# Shaping a minibinder against a Dioscorea pectinesterase inhibitor domain

The starting design is a 67-residue minibinder that lays two helices across a largely helical, acidic face of its target, a pectinesterase inhibitor domain-containing protein from Dioscorea.

Target: MGLLKVSSILIIFTTTLLNPLTIMSMQQQEEQVTGFMTTDEDLISKTCNQTSYSDVCMSTLLSNSSTHNATVADLAAVSIIATTSHAINTTAIIAAMINGSGDDLDQCLNDCSVEYGDAVSELQEAVEALQRCDYETVNVKVSAAMTNSDTCEGGFEDEGESSPLTQRNEFFFKLCSNALAIVKLLG

Starting design: SKLEERRRQAAAHLARIRRALRKEGFSRPDIRFLLKAARDFFATRIAQGDLPPLEDFEADFRRYLAQ

Folding the sequences together gives this model.
Amino acid sequence: MGLLKVSSILIIFTTTLLNPLTIMSMQQQEEQVTGFMTTDEDLISKTCNQTSYSDVCMSTLLSNSSTHNATVADLAAVSIIATTSHAINTTAIIAAMINGSGDDLDQCLNDCSVEYGDAVSELQEAVEALQRCDYETVNVKVSAAMTNSDTCEGGFEDEGESSPLTQRNEFFFKLCSNALAIVKLLG
Amino acid sequence: SKLEERRRQAAAHLARIRRALRKEGFSRPDIRFLLKAARDFFATRIAQGDLPPLEDFEADFRRYLAQ
């Protein structure tokens, strides 16, 4: 009696839990739940496919919790704010590089600090313009900001210095380009 | 895209203006001021990617300054 009942429970346990149909059903259920949670990612993916640097666009927008239930206008705002944060972080990085000697490298770094300071001001104006639906002003201000990183980079070449900011300058340009492409979807 | 390429050309135009001002002996503060003025003067054309050739771009800015 006890041995037979234990064997029956073990058979039921192994047959029920290891049944291929039960396992496939559980896997399908998880895929459905995951599918429903990607709706915001579908808008982000569609939007980023309109940009020249879609990998940068995706990483920027997917990493930001503000893009949940977002509109394209919200994605534009997130993009410009992320670009502004990169510029602010770049000014902090520049400040850490300056040694106070006043040599050509320090002067190039000081010039870049001014360029990124100007870019932050332009991008802050662009965010305000976006909130007013003034897309022409957004376009003008972000386009101007794109040139600030190139002015920074070119200053090193003019002095015969190796730029320590090349990757940051290139990334900033890509962020501006992507923001402009997203704003273009709005008008 | 074509528009992005035209915006990159605007950056190259501003770099040419910067280098010309350095050759003419302008100070770093003066170059920064004039380059900001150039960026503001061309802002709409930069945004539209509707730029003249490089030499016309510089000439247009110099005529603006002479007013």

Every structure and outcome here is a model's prediction, and none comes from an experiment. Y53 and all residues numbered above 100 belong to the target; the others named belong to the binder.

Binder helix 1 runs from E4, beside the target's Y53 and F173, to R18, R19 and R22, beside its D158 and E159. Helix 2 pairs R28, R32 and R39 with the target's D111 and E115, then continues toward N139 and V140. Each step makes replacements in the reference, the best design so far.

## Step 1

R7 hydrogen-bonds to the target's N139 and S143 and rests against M146 and L180, while R6 and L34 make no lasting contact. Does the R6M, R7Q, L34I variant retain, exceed or fall short of the starting design's predicted binding?

It exceeds it and becomes the reference. Q7 keeps S143 and M146, M6 and I34 stay off the target, and A43 settles against V140, S143 and A144. Helix 2 may sit better, though no single replacement can be credited.

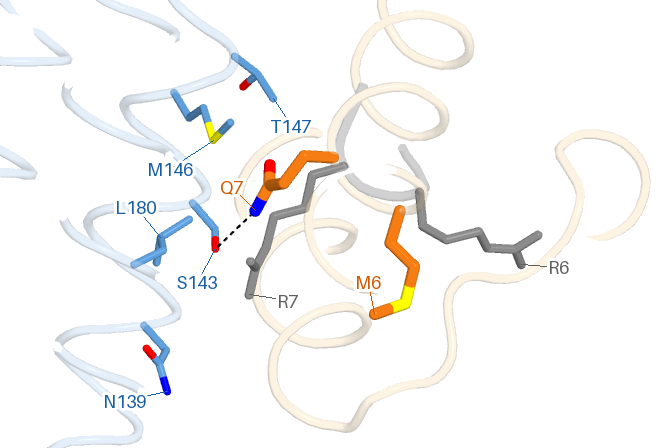
R7Q and R6M are shown with target N139, S143, M146 and L180, old side chains in gray, new ones in orange and target residues in blue. Throughout, dashed lines are the polar contacts of just the one model drawn; a bond that most other predictions lack is treated as absent in the text.

## Step 2

L14 lies against the target's T147, R18 touches G154 and pairs with D158, and R19 pairs with E157 and D158. With L14Y, R18I and R19E, is binding predicted to be tighter or looser?

Far looser, with no reliable placement on the target. Removing positive charges and adding a negative one beside an acidic patch is a likely cause, and tyrosine may also crowd T147.

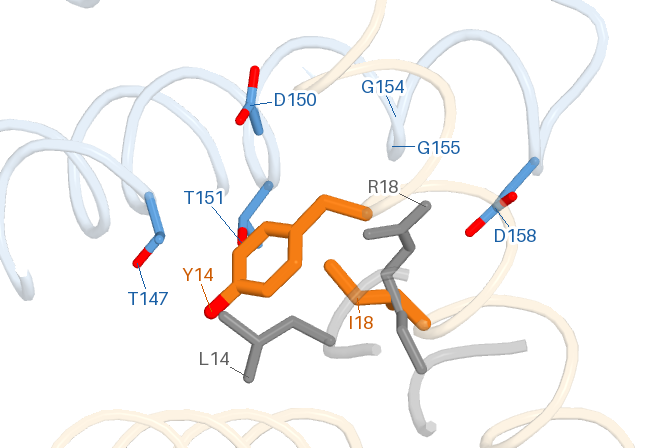
R18I and L14Y are overlaid on the earlier pose, with target T147, G154 and D158.

## Step 3

R22 and K36 form salt bridges with the target's E159 and D118, respectively, and A47 grazes N139 and V140. What do R22K, K36R and A47I do to predicted affinity?

They lower it, so the reference stays. K22 keeps its bridge, R36 only brushes D118, and I47 presses against N139 and V140. R32 also trades D118 for D111. Weaker pairing with D118, or bulk at position 47, could be responsible.

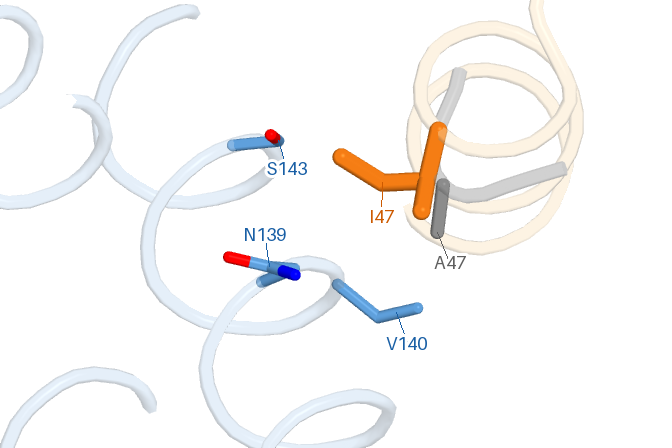
A47I is shown with target N139, V140 and S143.

## Step 4

A47L alone enlarges that same alanine at the edge of the target's N139 and V140. Would the prediction agree with a claim that this makes a better binder?

No, it is predicted to bind worse and is set aside. L47 reaches E136 and N139, and R28 gains a hydrogen bond to Q107. Covering polar groups with a greasy side chain may cost more than the contact returns.

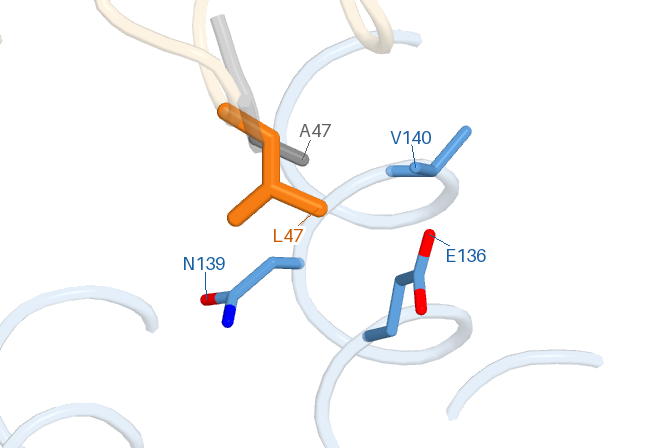
A47L is shown with target E136, N139 and V140.

## Step 5

A15 has no consistent contact with the target. Does A15R match, exceed or fall short of the reference's modelled binding?

It exceeds it and is carried forward. R15 forms salt bridges with the target's D150 and E157 and lies over G154, while R28 gains a hydrogen bond to Q107. The long, positive side chain probably helps by reaching acids that alanine cannot.

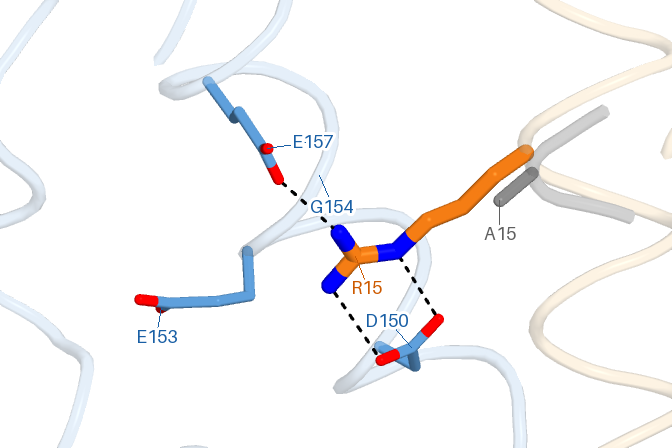
A15R is shown with target D150, E153, G154 and E157.

## Step 6

R8 hydrogen-bonds to the target's Y53 and touches F173, R15 bridges D150 and E157, and L35 skims T151. Should R8Y, R15L and L35M be expected to tighten or loosen binding?

They loosen predicted binding greatly, and the variant has no dependable pose. Leucine cannot form the salt bridges of R15, which makes it a natural suspect, although the other replacements may contribute.

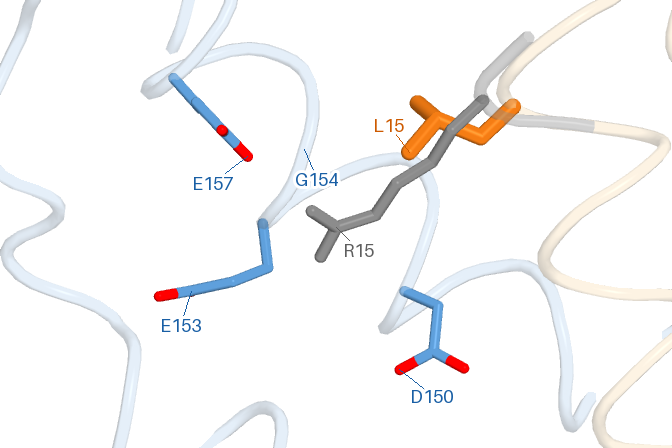
R15L is shown with target D150, E153, G154 and E157.

## Step 7

A11 sits against the target's D150, while K36 and T44 lightly touch D118 and V140, respectively. How do A11M, K36R and T44R affect computed affinity?

They raise it, and all three are kept. M11 spans T147, D150 and F173, R36 forms a salt bridge with D118, and R44 rests on V140, though near the positive K141. Elsewhere, R32 gains a bridge to D111 and R28 loses its bridge to E159. Methionine plausibly fills space that alanine left open, but its effect is not isolated.

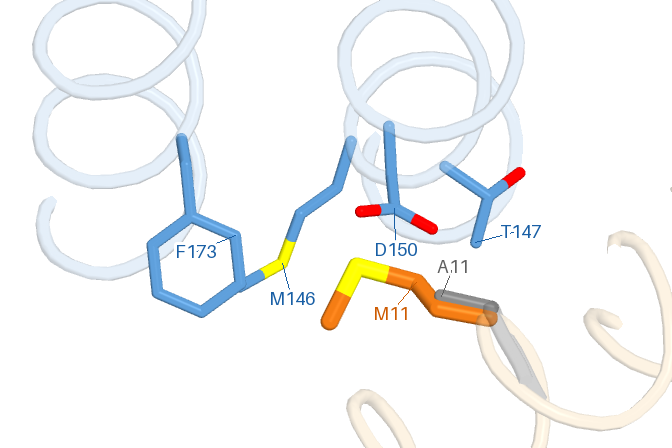
A11M is shown with target M146, T147, D150 and F173.

## Step 8

Q7 contacts the target's S143 and M146, M11 covers T147, D150 and F173, and D40 just reaches V140. Is it fair to claim that Q7Y, M11L and D40Y improve predicted binding?

No, it comes out far worse. Y7 adds F173 and L180, L11 keeps methionine's partners, and Y40 hydrogen-bonds to E122 and K141. However, the binder shifts, separating R18 from D111 and A43 from A144. The bulky rings may gain local contact at the expense of overall fit.

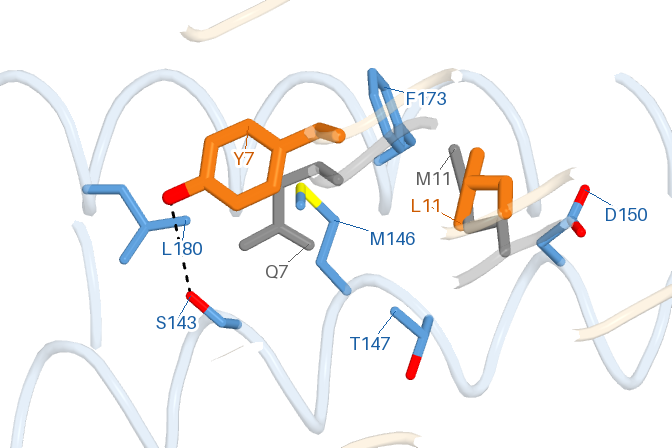
Q7Y and M11L are shown with target S143, M146, D150, F173 and L180.

## Step 9

L3 grazes the target's L180, D40 and A47 graze V140, and F42 has no regular target partner. With L3E, D40L, F42A and A47L, does predicted binding equal, surpass or trail that of the reference?

It surpasses it, and all four replacements join the reference. E3 forms a salt bridge with K184, L40 brushes V140, K141 and A144, and L47 meets E136 and N139. A42 stays off the target, and R44 is no longer close to the charge of K141. Since A47L alone did worse, the benefit probably comes from its companions or from the combination.

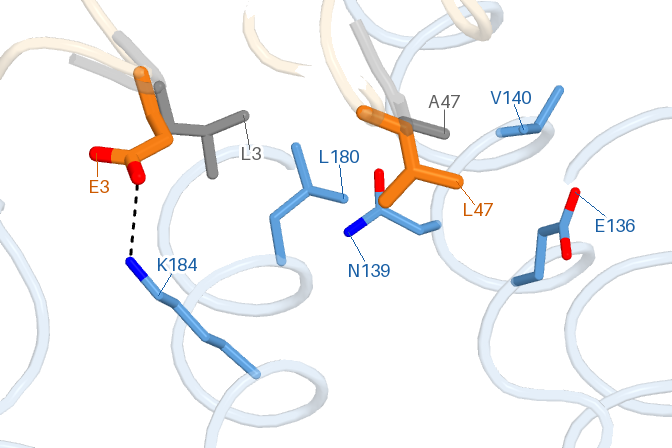
A47L and L3E are shown with target E136, N139, L180 and K184.

## Step 10

E4 contacts the target's Y53 and F173, and R18 bridges D111 and D158. R39 pairs with E115 and hydrogen-bonds to T147 and T151, while A43 nestles against V140, S143 and A144. Do E4Q, R18Y, R39Q and A43M make modelled binding tighter or looser?

Much looser, with no trustworthy arrangement of the complex. Glutamine probably cannot reproduce the network around R39, and methionine may not fit where A43 sits, though the four effects cannot be separated.

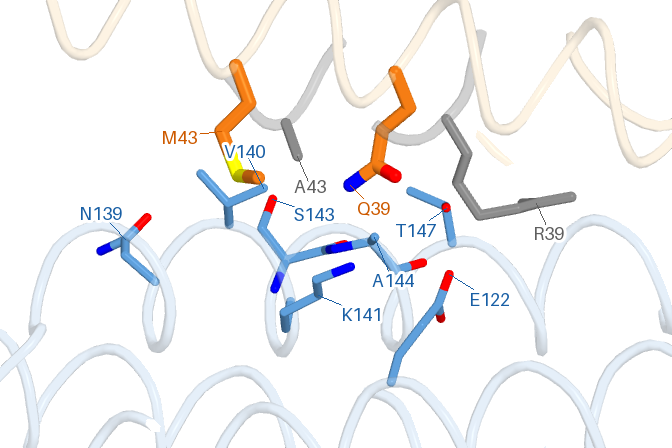
R39Q and A43M are overlaid on the earlier pose, with target V140, S143, A144 and T147.

## Step 11

R19 pairs with the target's D158, L40 makes only glancing contacts, and A43 lies close against V140, S143 and A144. What happens to predicted affinity with R19I, L40A and A43D?

It drops sharply. I19 and A40 lose touch with the target, D43 only skims it, and helix 1 gives up some packing at E4, Q7 and R15. A carboxylate is probably costly in alanine's snug site, and the lost R19 bridge may add to the penalty.

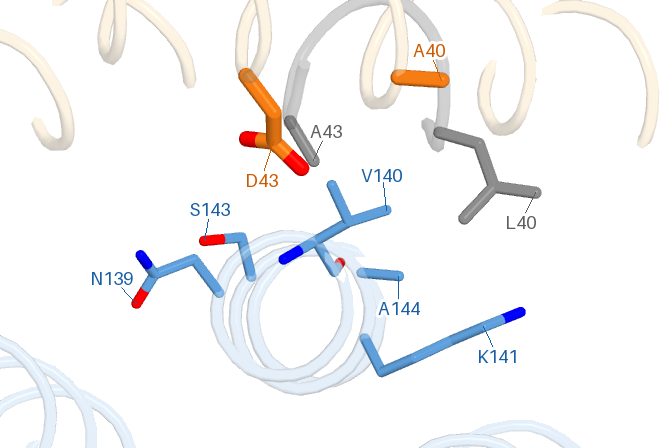
A43D and L40A are shown with target V140, K141, S143 and A144.

## Step 12

R22 pairs with the target's E159, R28 holds Q107 and D111, L35 grazes T151, and A43 sits against V140, S143 and A144. Does the prediction support a claim that R22A, R28L, L35V and A43E give a better binder?

No, predicted binding is far worse, and the binder's position is uncertain. The likely trouble is the removal of salt bridges together with a larger, charged side chain at position 43.

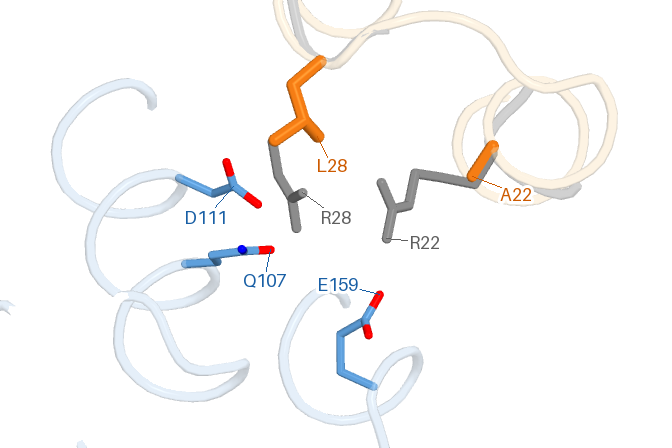
R28L and R22A are overlaid on the earlier pose, with target Q107, D111 and E159.

## Step 13

R8 leans on the target's F173, R18 bridges D111 and D158, and R32 pairs with D111 while touching V114. Does the R8F, R18L, R32E variant retain, exceed or fall short of the reference's computed binding?

It falls far short, and no convincing pose emerges. Both R18 and R32 had been partners of D111, so removing their positive charges and placing glutamate nearby may turn attraction into repulsion.

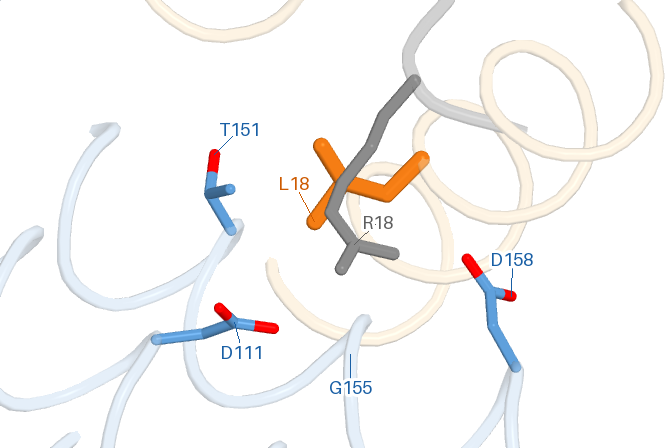
R18L is overlaid on the earlier pose, with target D111, T151, G155 and D158.

## Step 14

L14 rests on the target's T147, and R19 and R36 form salt bridges with D158 and D118, respectively. Is the L14E, R19H, R36N variant expected to bind more tightly or more loosely?

Far more loosely. E14 still touches T147 and adds a hydrogen bond to T151, H19 hydrogen-bonds to D158, and N36 scarcely reaches D118 and N148. R18 also loses D111. The new hydrogen bonds probably cannot repay the lost salt bridges and the cost of putting a charge in leucine's place.

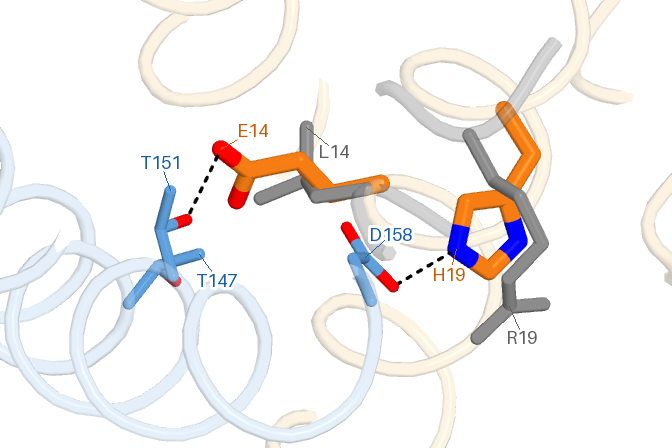
L14E and R19H are shown with target T147, T151 and D158.

## Step 15

R18 forms salt bridges with the target's D111 and D158. What does reversing its charge with R18E do to predicted affinity?

Nothing meaningful, and the reference keeps R18. E18 sits near the like-charged D158, R22 switches from E159 to D158, and R28 loses some contact with Q107 and D111. The move by R22 may compensate, but the contacts do not fully explain the tolerance. This cautions against blaming position 18 for steps 2, 10 and 13.

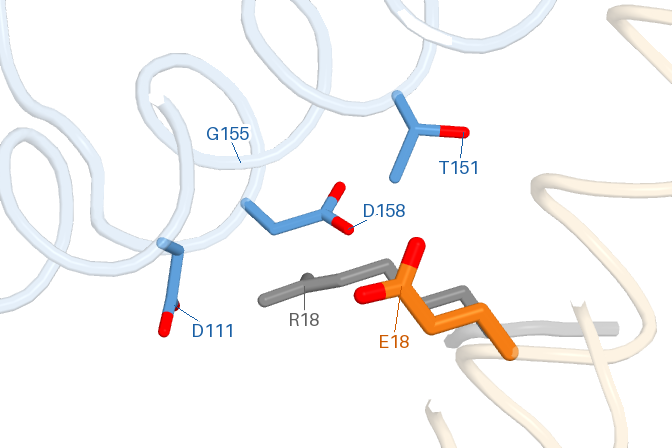
R18E is shown with target D111, T151, G155 and D158.

## Step 16

Q7 contacts the target's S143 and M146, R19 pairs with D158, R28 holds Q107 and D111, and L47 meets E136 and N139. Would the prediction agree that Q7F, R19W, R28Q and L47K improve binding?

No, this variant is predicted to bind worse. F7 adds L180 but loses the hydrogen bond to S143, W19 and Q28 only brush their acids, and K47 keeps just E136. R32 and R36 lose salt bridges too, so weaker charge pairing is the likely explanation.

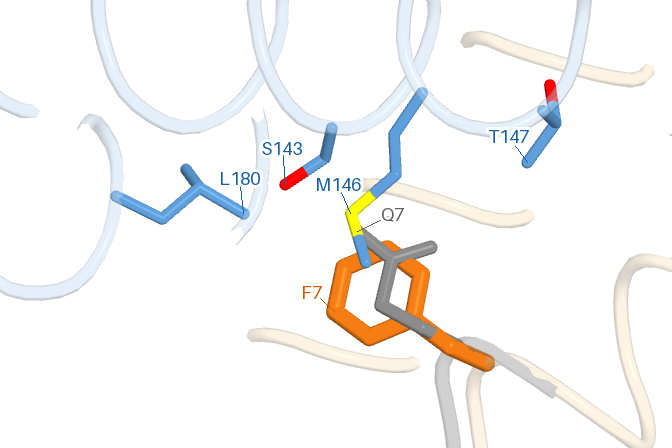
Q7F is shown with target S143, M146, T147 and L180.

## Which design comes out ahead?

The design from step 9 does, with predicted binding far better than that of the start and a confidently modelled interface. It carries L3E, R6M, R7Q, A11M, A15R, L34I, K36R, D40L, F42A, T44R and A47L.

Final design: SKEEEMQRQAMAHLRRIRRALRKEGFSRPDIRFILRAARLFAARRILQGDLPPLEDFEADFRRYLAQ

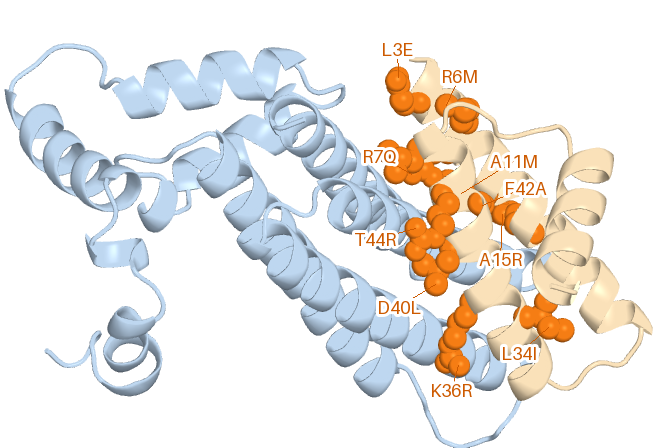
The final complex is shown with the target in pale blue, the binder in pale orange and side chains that differ from the start as orange spheres.

## What does this target want from a binder?

The predictions favor long, positive side chains facing the target's acids. On helix 1, R15 meets D150 and E157, R19 meets D158, and R22 meets E159. On helix 2, R28 and R32 meet D111, R36 meets D118, and R39 meets E115 while hydrogen-bonding to T147 and T151. Only R15 has its benefit shown by a lone replacement, and R18 tolerates reversal despite its salt bridges.

Away from those acids, the favored design fits closely, with flexible M11 reaching the target's F173, nonpolar L14 on T147, and small A43 against V140, S143 and A144. Polar partners complete the interface: E3 for the target's K184, E4 for Y53, and Q7 for S143.

The predictions disfavor removing several interface arginines at once, putting a large or charged residue at position 43, and enlarging position 47 to leucine on its own. Variants with an aromatic ring at position 7, or tyrosine or glutamate at 14, also fare poorly, although these, like the changes at 43, always come with other replacements. Extra contact appears worthwhile only when it suits the local chemistry and leaves both helices well seated.